Substitutions in a minibinder against a DUF2750 domain-containing protein

The target was a bacterial DUF2750 domain-containing protein.

Target sequence: MELRVRMGQSASQAAAFYKEVGSSGKLWTCKDAGGVPAPLKSNGQRAMPFWSSLSRVQKIIDTVSDYRKFEPYELTWSAFVTDWAPGLKKDGLLVGINWSGIYATGYDLDVSDVIANTSYHAKKFT

Starting binder sequence: EKTYKATLFYRDAKTGAESSAPATVYLEGFRFEAIDDRLTPVAGWLRVEWPDGAERYFGPKSVVAVRVEEKQ

The two are predicted to dock like this:
């Protein structure tokens, strides 16, 4: 029971991301004066984190020591698609989706897949 | 991928004042208008490598300007 709940958490957080961003047209990353981070993951790629709500990113900032220096940074979906996604694709970065827990981890997905799935949910609910 | 030694001009979120710092930047994907000695962002994004080795990313609204420095 506990394992099943834990194994489904990343999929649940990804589904919530698509639904919430698709509905609100907004998403959040985090930044400080030096810009938005993209930590190196174990597969050798960097992933840039995004959250589907202010409360999700604030929880990471409040509870994960490496993130305490950051502040929430809100983007419109349009700005993400226009300004951020081309760079993420060009530089081979993955998109971290609603990272959670004491290590701030979760699914890291290809930006094209994130856009396709989020756009589908936006169409369905708008 | 070509890098440039630059001065990055940015807005300090805590003070609201313009700050500047040396950085290594990647200009591919950054769209800008050259005004005097500054590249002022229009669209795209800026990939920055800070002297401590940290790689960070800015959207166009987060950067005031970039000034590419000539090397001796």

Every structure here was modeled, and every effect on binding is a prediction rather than a measurement.

The first design carried Tyr57Phe. Binder Tyr57, on strand 6, made a backbone hydrogen bond with target Val36 and rested against Ala38, Met48 and Leu93. Introducing Tyr57Phe was predicted to leave binding intact. Phenylalanine kept those contacts and also touched target Asp91, although binder Ser62 lost its hydrogen bond to target Tyr73. The hydroxyl seemed dispensable, and the starting design remained the running best.

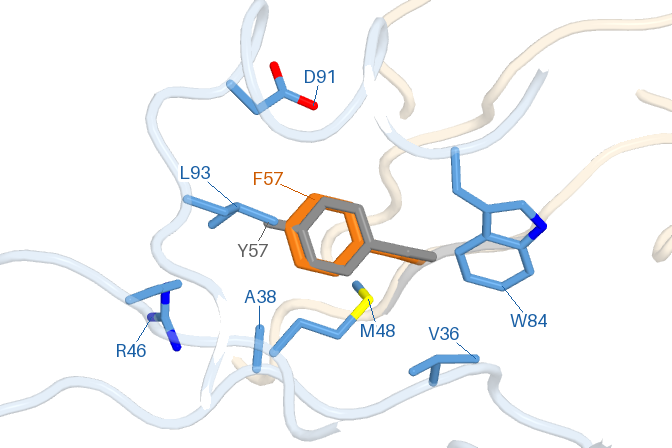
Tyr57Phe, with the old side chain in gray, the new one in orange and target residues, including Val36, Ala38, Met48 and Leu93, in blue. Only one of the repeated predictions is pictured each time, with dashes for its possible hydrogen bonds; the discussion ignores those that don't recur across predictions.

Tyr10Ile changed a strand 1 residue that had no consistent contact with the target. For this binder, the substitution was predicted to help binding, and it was carried forward. Isoleucine only grazed target Ala33, while binder Lys14 gained a salt bridge to target Glu71. The benefit may have been indirect, with the smaller, β-branched side chain helping to position the strand and its following loop.

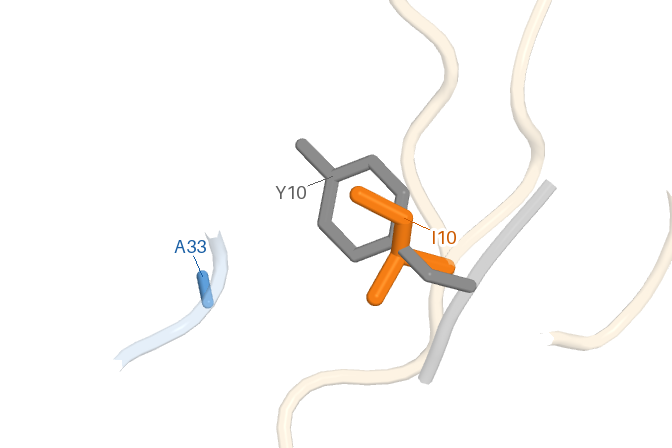
Tyr10Ile with target Ala33.

Tyr57Met replaced the ring lying against target Ala38, Met48 and Leu93. The prediction was a far worse binder, and tyrosine stayed. No reliable bound arrangement emerged, so there were no new contacts to inspect. Since phenylalanine was tolerated, this site probably needed a flat, rigid ring, which flexible methionine could not supply despite being hydrophobic.

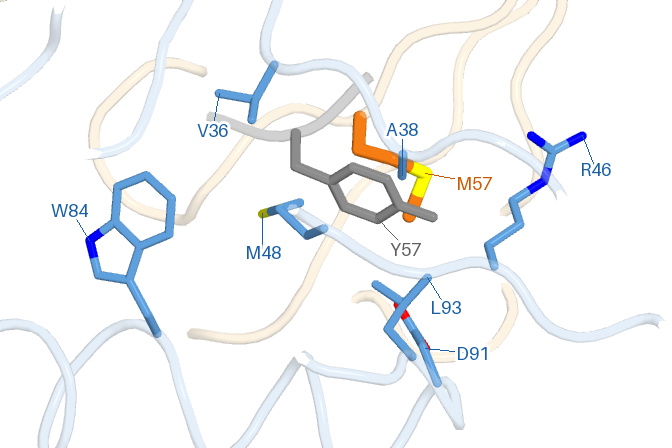
Tyr57Met with target residues including Val36, Ala38, Met48 and Leu93.

Arg56Lys altered the neighboring position on strand 6. The arginine formed a salt bridge with target Asp32, hydrogen-bonded to the Gly35 backbone and lay across Gly34, Gly35, Pro37 and Phe70, close to Lys69. Introducing lysine left predicted binding about the same, and the running best stood. Lysine kept the salt bridge and much of the packing but lost the backbone bond. Elsewhere, binder Glu1 and Lys14 lost their salt bridges, while binder Trp45 and Tyr57 gained interactions with target Asp91. A long, positive side chain apparently sufficed.

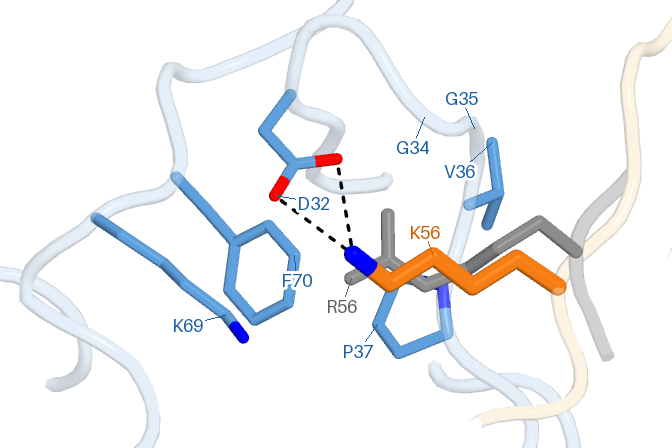
Arg56Lys with target residues including Asp32, Gly34, Gly35 and Phe70.

Trp50Phe, on strand 5, replaced an indole that leaned on target Gly34 and hydrogen-bonded to its backbone. The substitution severely hindered predicted binding and was set aside. The complex could not be modeled with confidence. Phenylalanine is smaller and has no ring NH, so the missing hydrogen bond, the reduced surface or both may have been responsible.

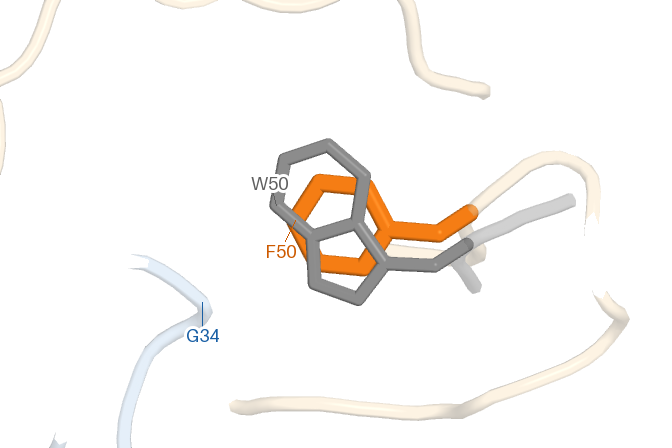
Trp50Phe with target Gly34.

Ala34Phe enlarged a residue on the binder's strand 3 that made no lasting target contact. The result was essentially no change in predicted binding, and alanine was retained. The ring did not engage the target either, which probably explained the indifference.

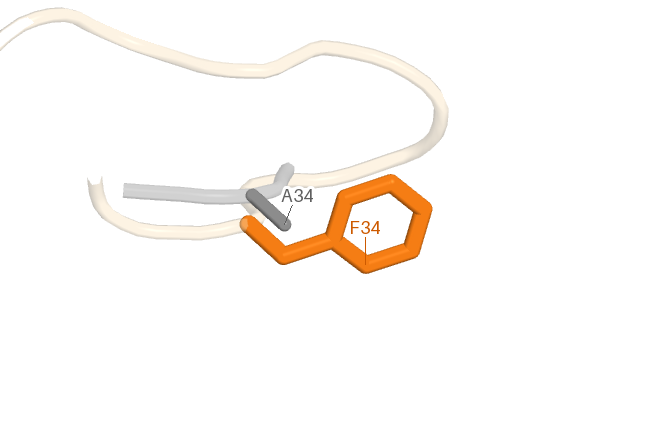
Ala34Phe in the binder, with no target residue near enough to be drawn.

Arg56His exchanged the side chain that paired with target Asp32 and covered Gly34 and Gly35. Introducing it was predicted to lower binding sharply, so arginine stayed. The binder found no convincing placement on the target. Histidine is shorter than arginine or lysine and mostly uncharged at neutral pH, so it probably could not maintain the salt bridge.

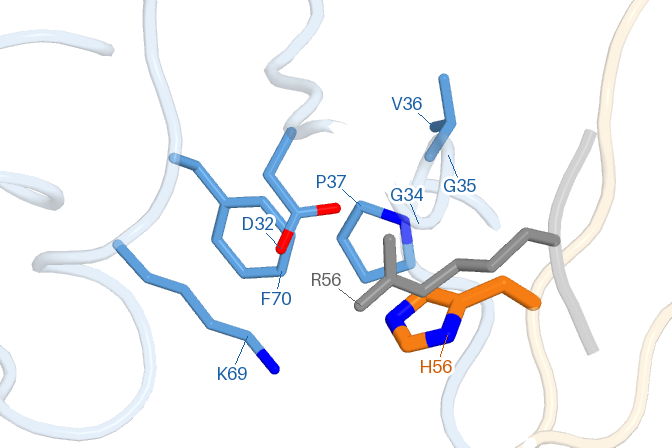
Arg56His with target residues including Asp32, Gly34, Gly35 and Pro37.

Glu55Lys reversed the charge of a strand 6 residue in glancing contact with target Val36 and Arg46. For this binder, it was predicted to hinder binding and was not kept. The lysine put a positive charge beside target Arg46, making repulsion the likely cause. Target Lys90 also switched salt-bridge partners, from binder Glu1 to Glu28.

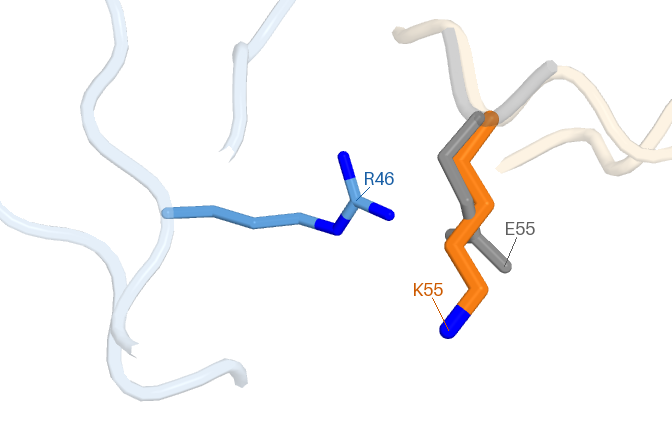
Glu55Lys with target Arg46.

Ser62Asp changed a loop residue that hydrogen-bonded to target Tyr73. It gave a better predicted binder, which became the running best. Aspartate preserved the hydrogen bond and also pressed against the tyrosine. A carboxylate is a strong acceptor for a phenolic hydroxyl, and this, together with the added packing, may account for the gain.

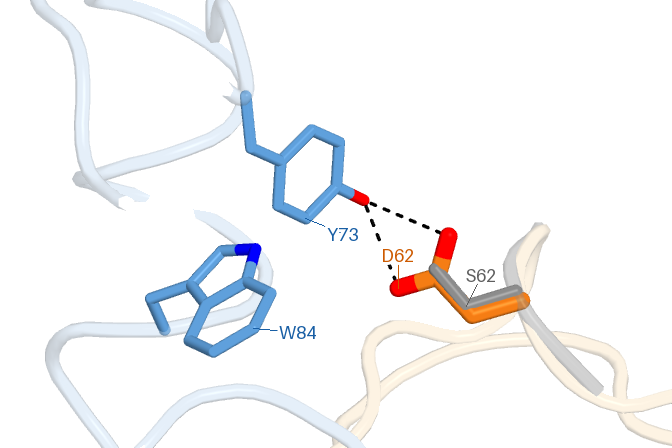
Ser62Asp with target Tyr73 and Trp84.

Arg47Lys, on strand 5, replaced the salt-bridge partner of Asp91 in a target helix. Introducing it left modeled binding much as it was, and arginine was retained. Lysine kept the bridge and packed against Asp91, but sat near the like charge of target Arg46. Binder Glu55 and Tyr57 also gained polar contacts with Arg46. Either basic residue seemed able to serve.

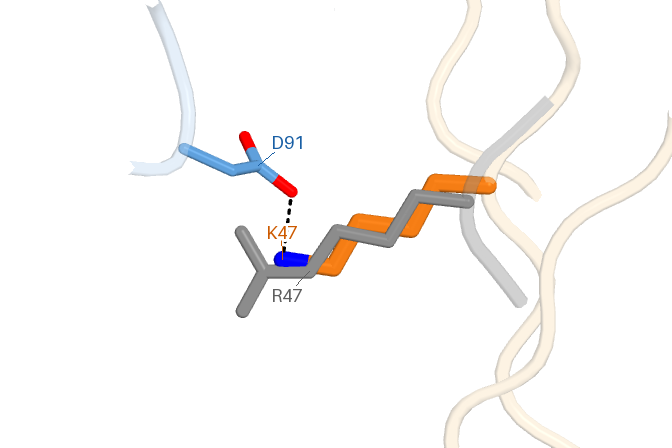
Arg47Lys with target Asp91.

Gly44Arg added a side chain to a loop residue whose backbone hydrogen-bonded to target Asp83. The substitution was predicted to hurt binding, and glycine stayed. A salt bridge to Asp83 replaced the backbone bond. Binder Trp45 traded packing against target Asp91 for a hydrogen bond, and binder Glu28 lost touch with target Lys90. Glycine probably allowed a close fit of the loop that was worth more than the new charge pair.

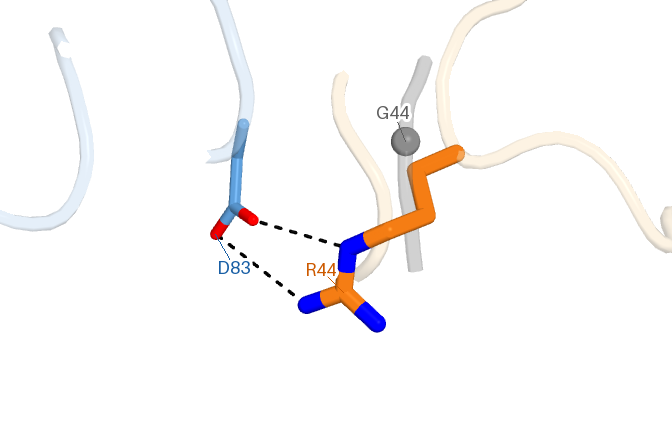
Gly44Arg with target Asp83.

Trp45Tyr changed the adjacent loop residue, whose indole sat against target Met48 and the helical residues Trp84, Gly87, Leu88 and Asp91. The prediction was a better binder, and the substitution joined the running best. Tyrosine gave up Met48 but kept the helix packing, adding hydrogen bonds to target Asp91 and the backbone of Gly87 and Leu88. Its own backbone also bonded to that of target Asp83. The smaller ring with its polar tip seemed to suit a surface that mixed hydrophobic side chains with accessible polar groups.

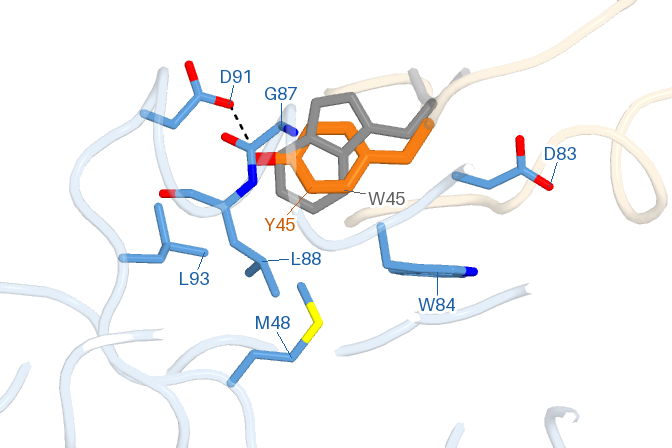
Trp45Tyr with target residues including Asp83, Trp84, Gly87, Leu88 and Asp91.

Ala13Ser added a hydroxyl to a loop residue with no persistent target contact. For this binder, it was predicted to be neutral and was not carried forward. Serine hydrogen-bonded to target Lys31 and Glu71, and binder Lys14 settled against Glu71. Such bonds may do little more than replace those the same groups make with water.

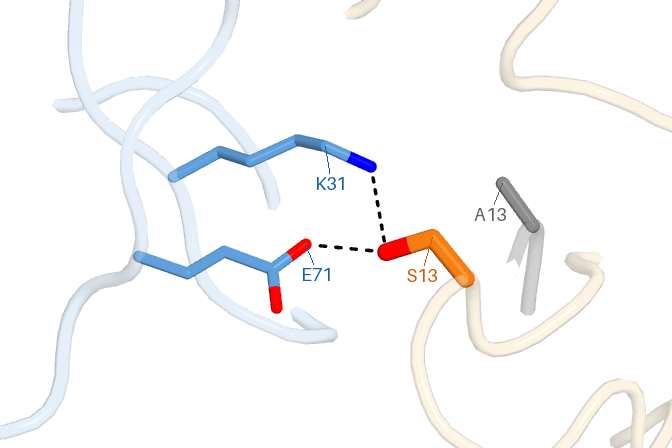
Ala13Ser with target Lys31 and Glu71.

Phe58Gln replaced a strand 6 ring that lay over target Gly34 and Gly35. There was no appreciable change in computed binding, so phenylalanine stayed. Glutamine still touched target Gly35 and hydrogen-bonded to the backbone of Ala33 and Gly34. These polar contacts plausibly made up for the lost ring.

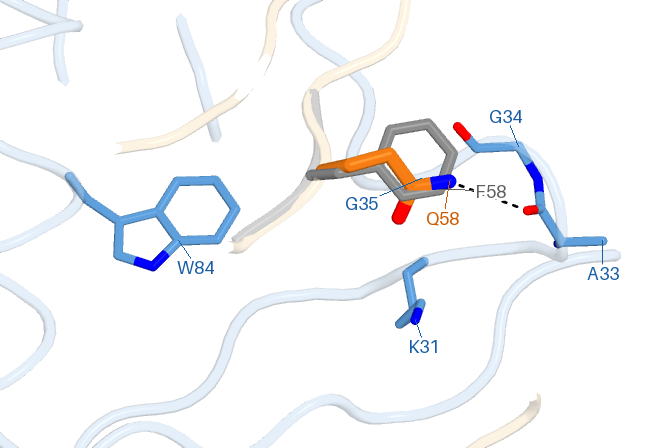
Phe58Gln with target residues including Ala33, Gly34 and Gly35.

Glu55Tyr replaced a glutamate that, in the running best, now rested against target Arg46. Introducing tyrosine was predicted to leave binding about level, and the running best was unchanged. The ring lay against the same arginine, apparently an even trade for the acidic side chain.

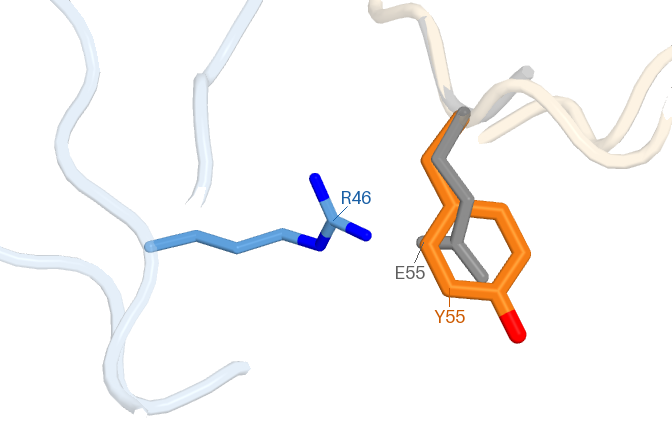
Glu55Tyr with target Arg46.

Glu55Leu put an aliphatic side chain in place of that same glutamate beside target Arg46. The substitution helped predicted binding and was kept. Leucine also leaned on Arg46, so the contacts alone did not explain the gain. It may have fitted the arginine's hydrocarbon stem better than bulky tyrosine, while costing less to desolvate than glutamate and avoiding lysine's repulsion.

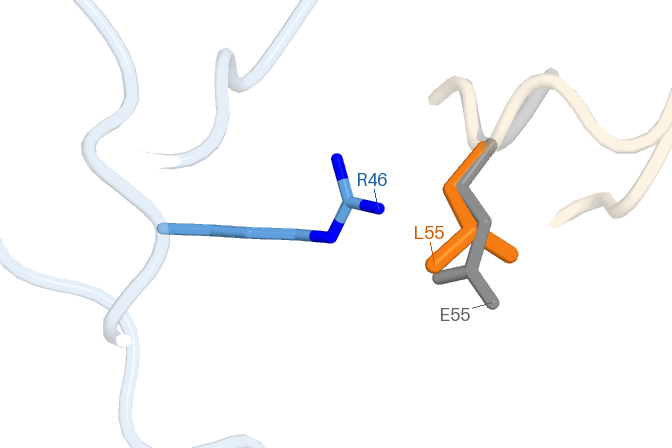
Glu55Leu with target Arg46.

Arg56Glu reversed the charge of the residue that bridged to target Asp32 and spanned Gly34, Gly35, Pro37 and Phe70. The prediction was a far worse binder, and arginine was retained. Glutamate still touched the target glycines, along with Val36, but lost the other packing and the backbone bond, and faced Asp32 with a like charge. Taken with lysine and histidine, this suggested that the position needed a positive charge within reach of Asp32.

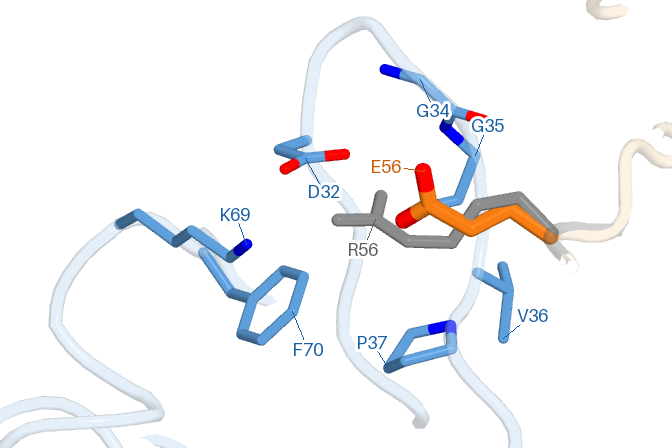
Arg56Glu with target residues including Asp32, Gly34, Gly35 and Val36.

The best design overall was Tyr10Ile/Trp45Tyr/Glu55Leu/Ser62Asp. It was predicted to bind far better than the starting design, and its interface was modeled with confidence.

Final binder sequence: EKTYKATLFIRDAKTGAESSAPATVYLEGFRFEAIDDRLTPVAGYLRVEWPDGALRYFGPKDVVAVRVEEKQ

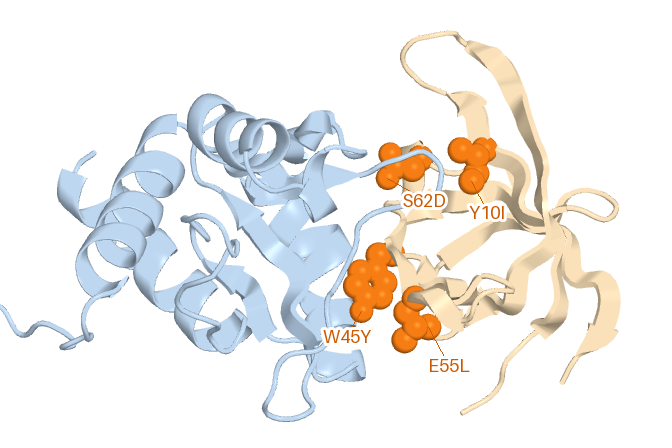
The whole final complex, with the target in pale blue, the binder in pale orange and the side chains that differ from the start as orange spheres.

Along the target loop from Asp32 to Ala38, the predictions favored a binder with tryptophan at 50, a long cation at 56 and an aromatic ring at 57, whose backbone paired with target Val36. Binder position 58 accepted either phenylalanine or glutamine. Against the target's helical surface from Asp83 to Asp91, they favored binder Gly44, Tyr45 and either arginine or lysine at 47. Elsewhere they preferred binder Leu55 on target Arg46, binder Asp62 on target Tyr73 and isoleucine at binder position 10.

The predictions argued most strongly against phenylalanine at binder position 50, histidine or glutamate at 56 and methionine at 57, and also against arginine at 44 and lysine at 55. Extra bulk away from the interface and added hydrogen bonds from binder position 13 brought no predicted benefit.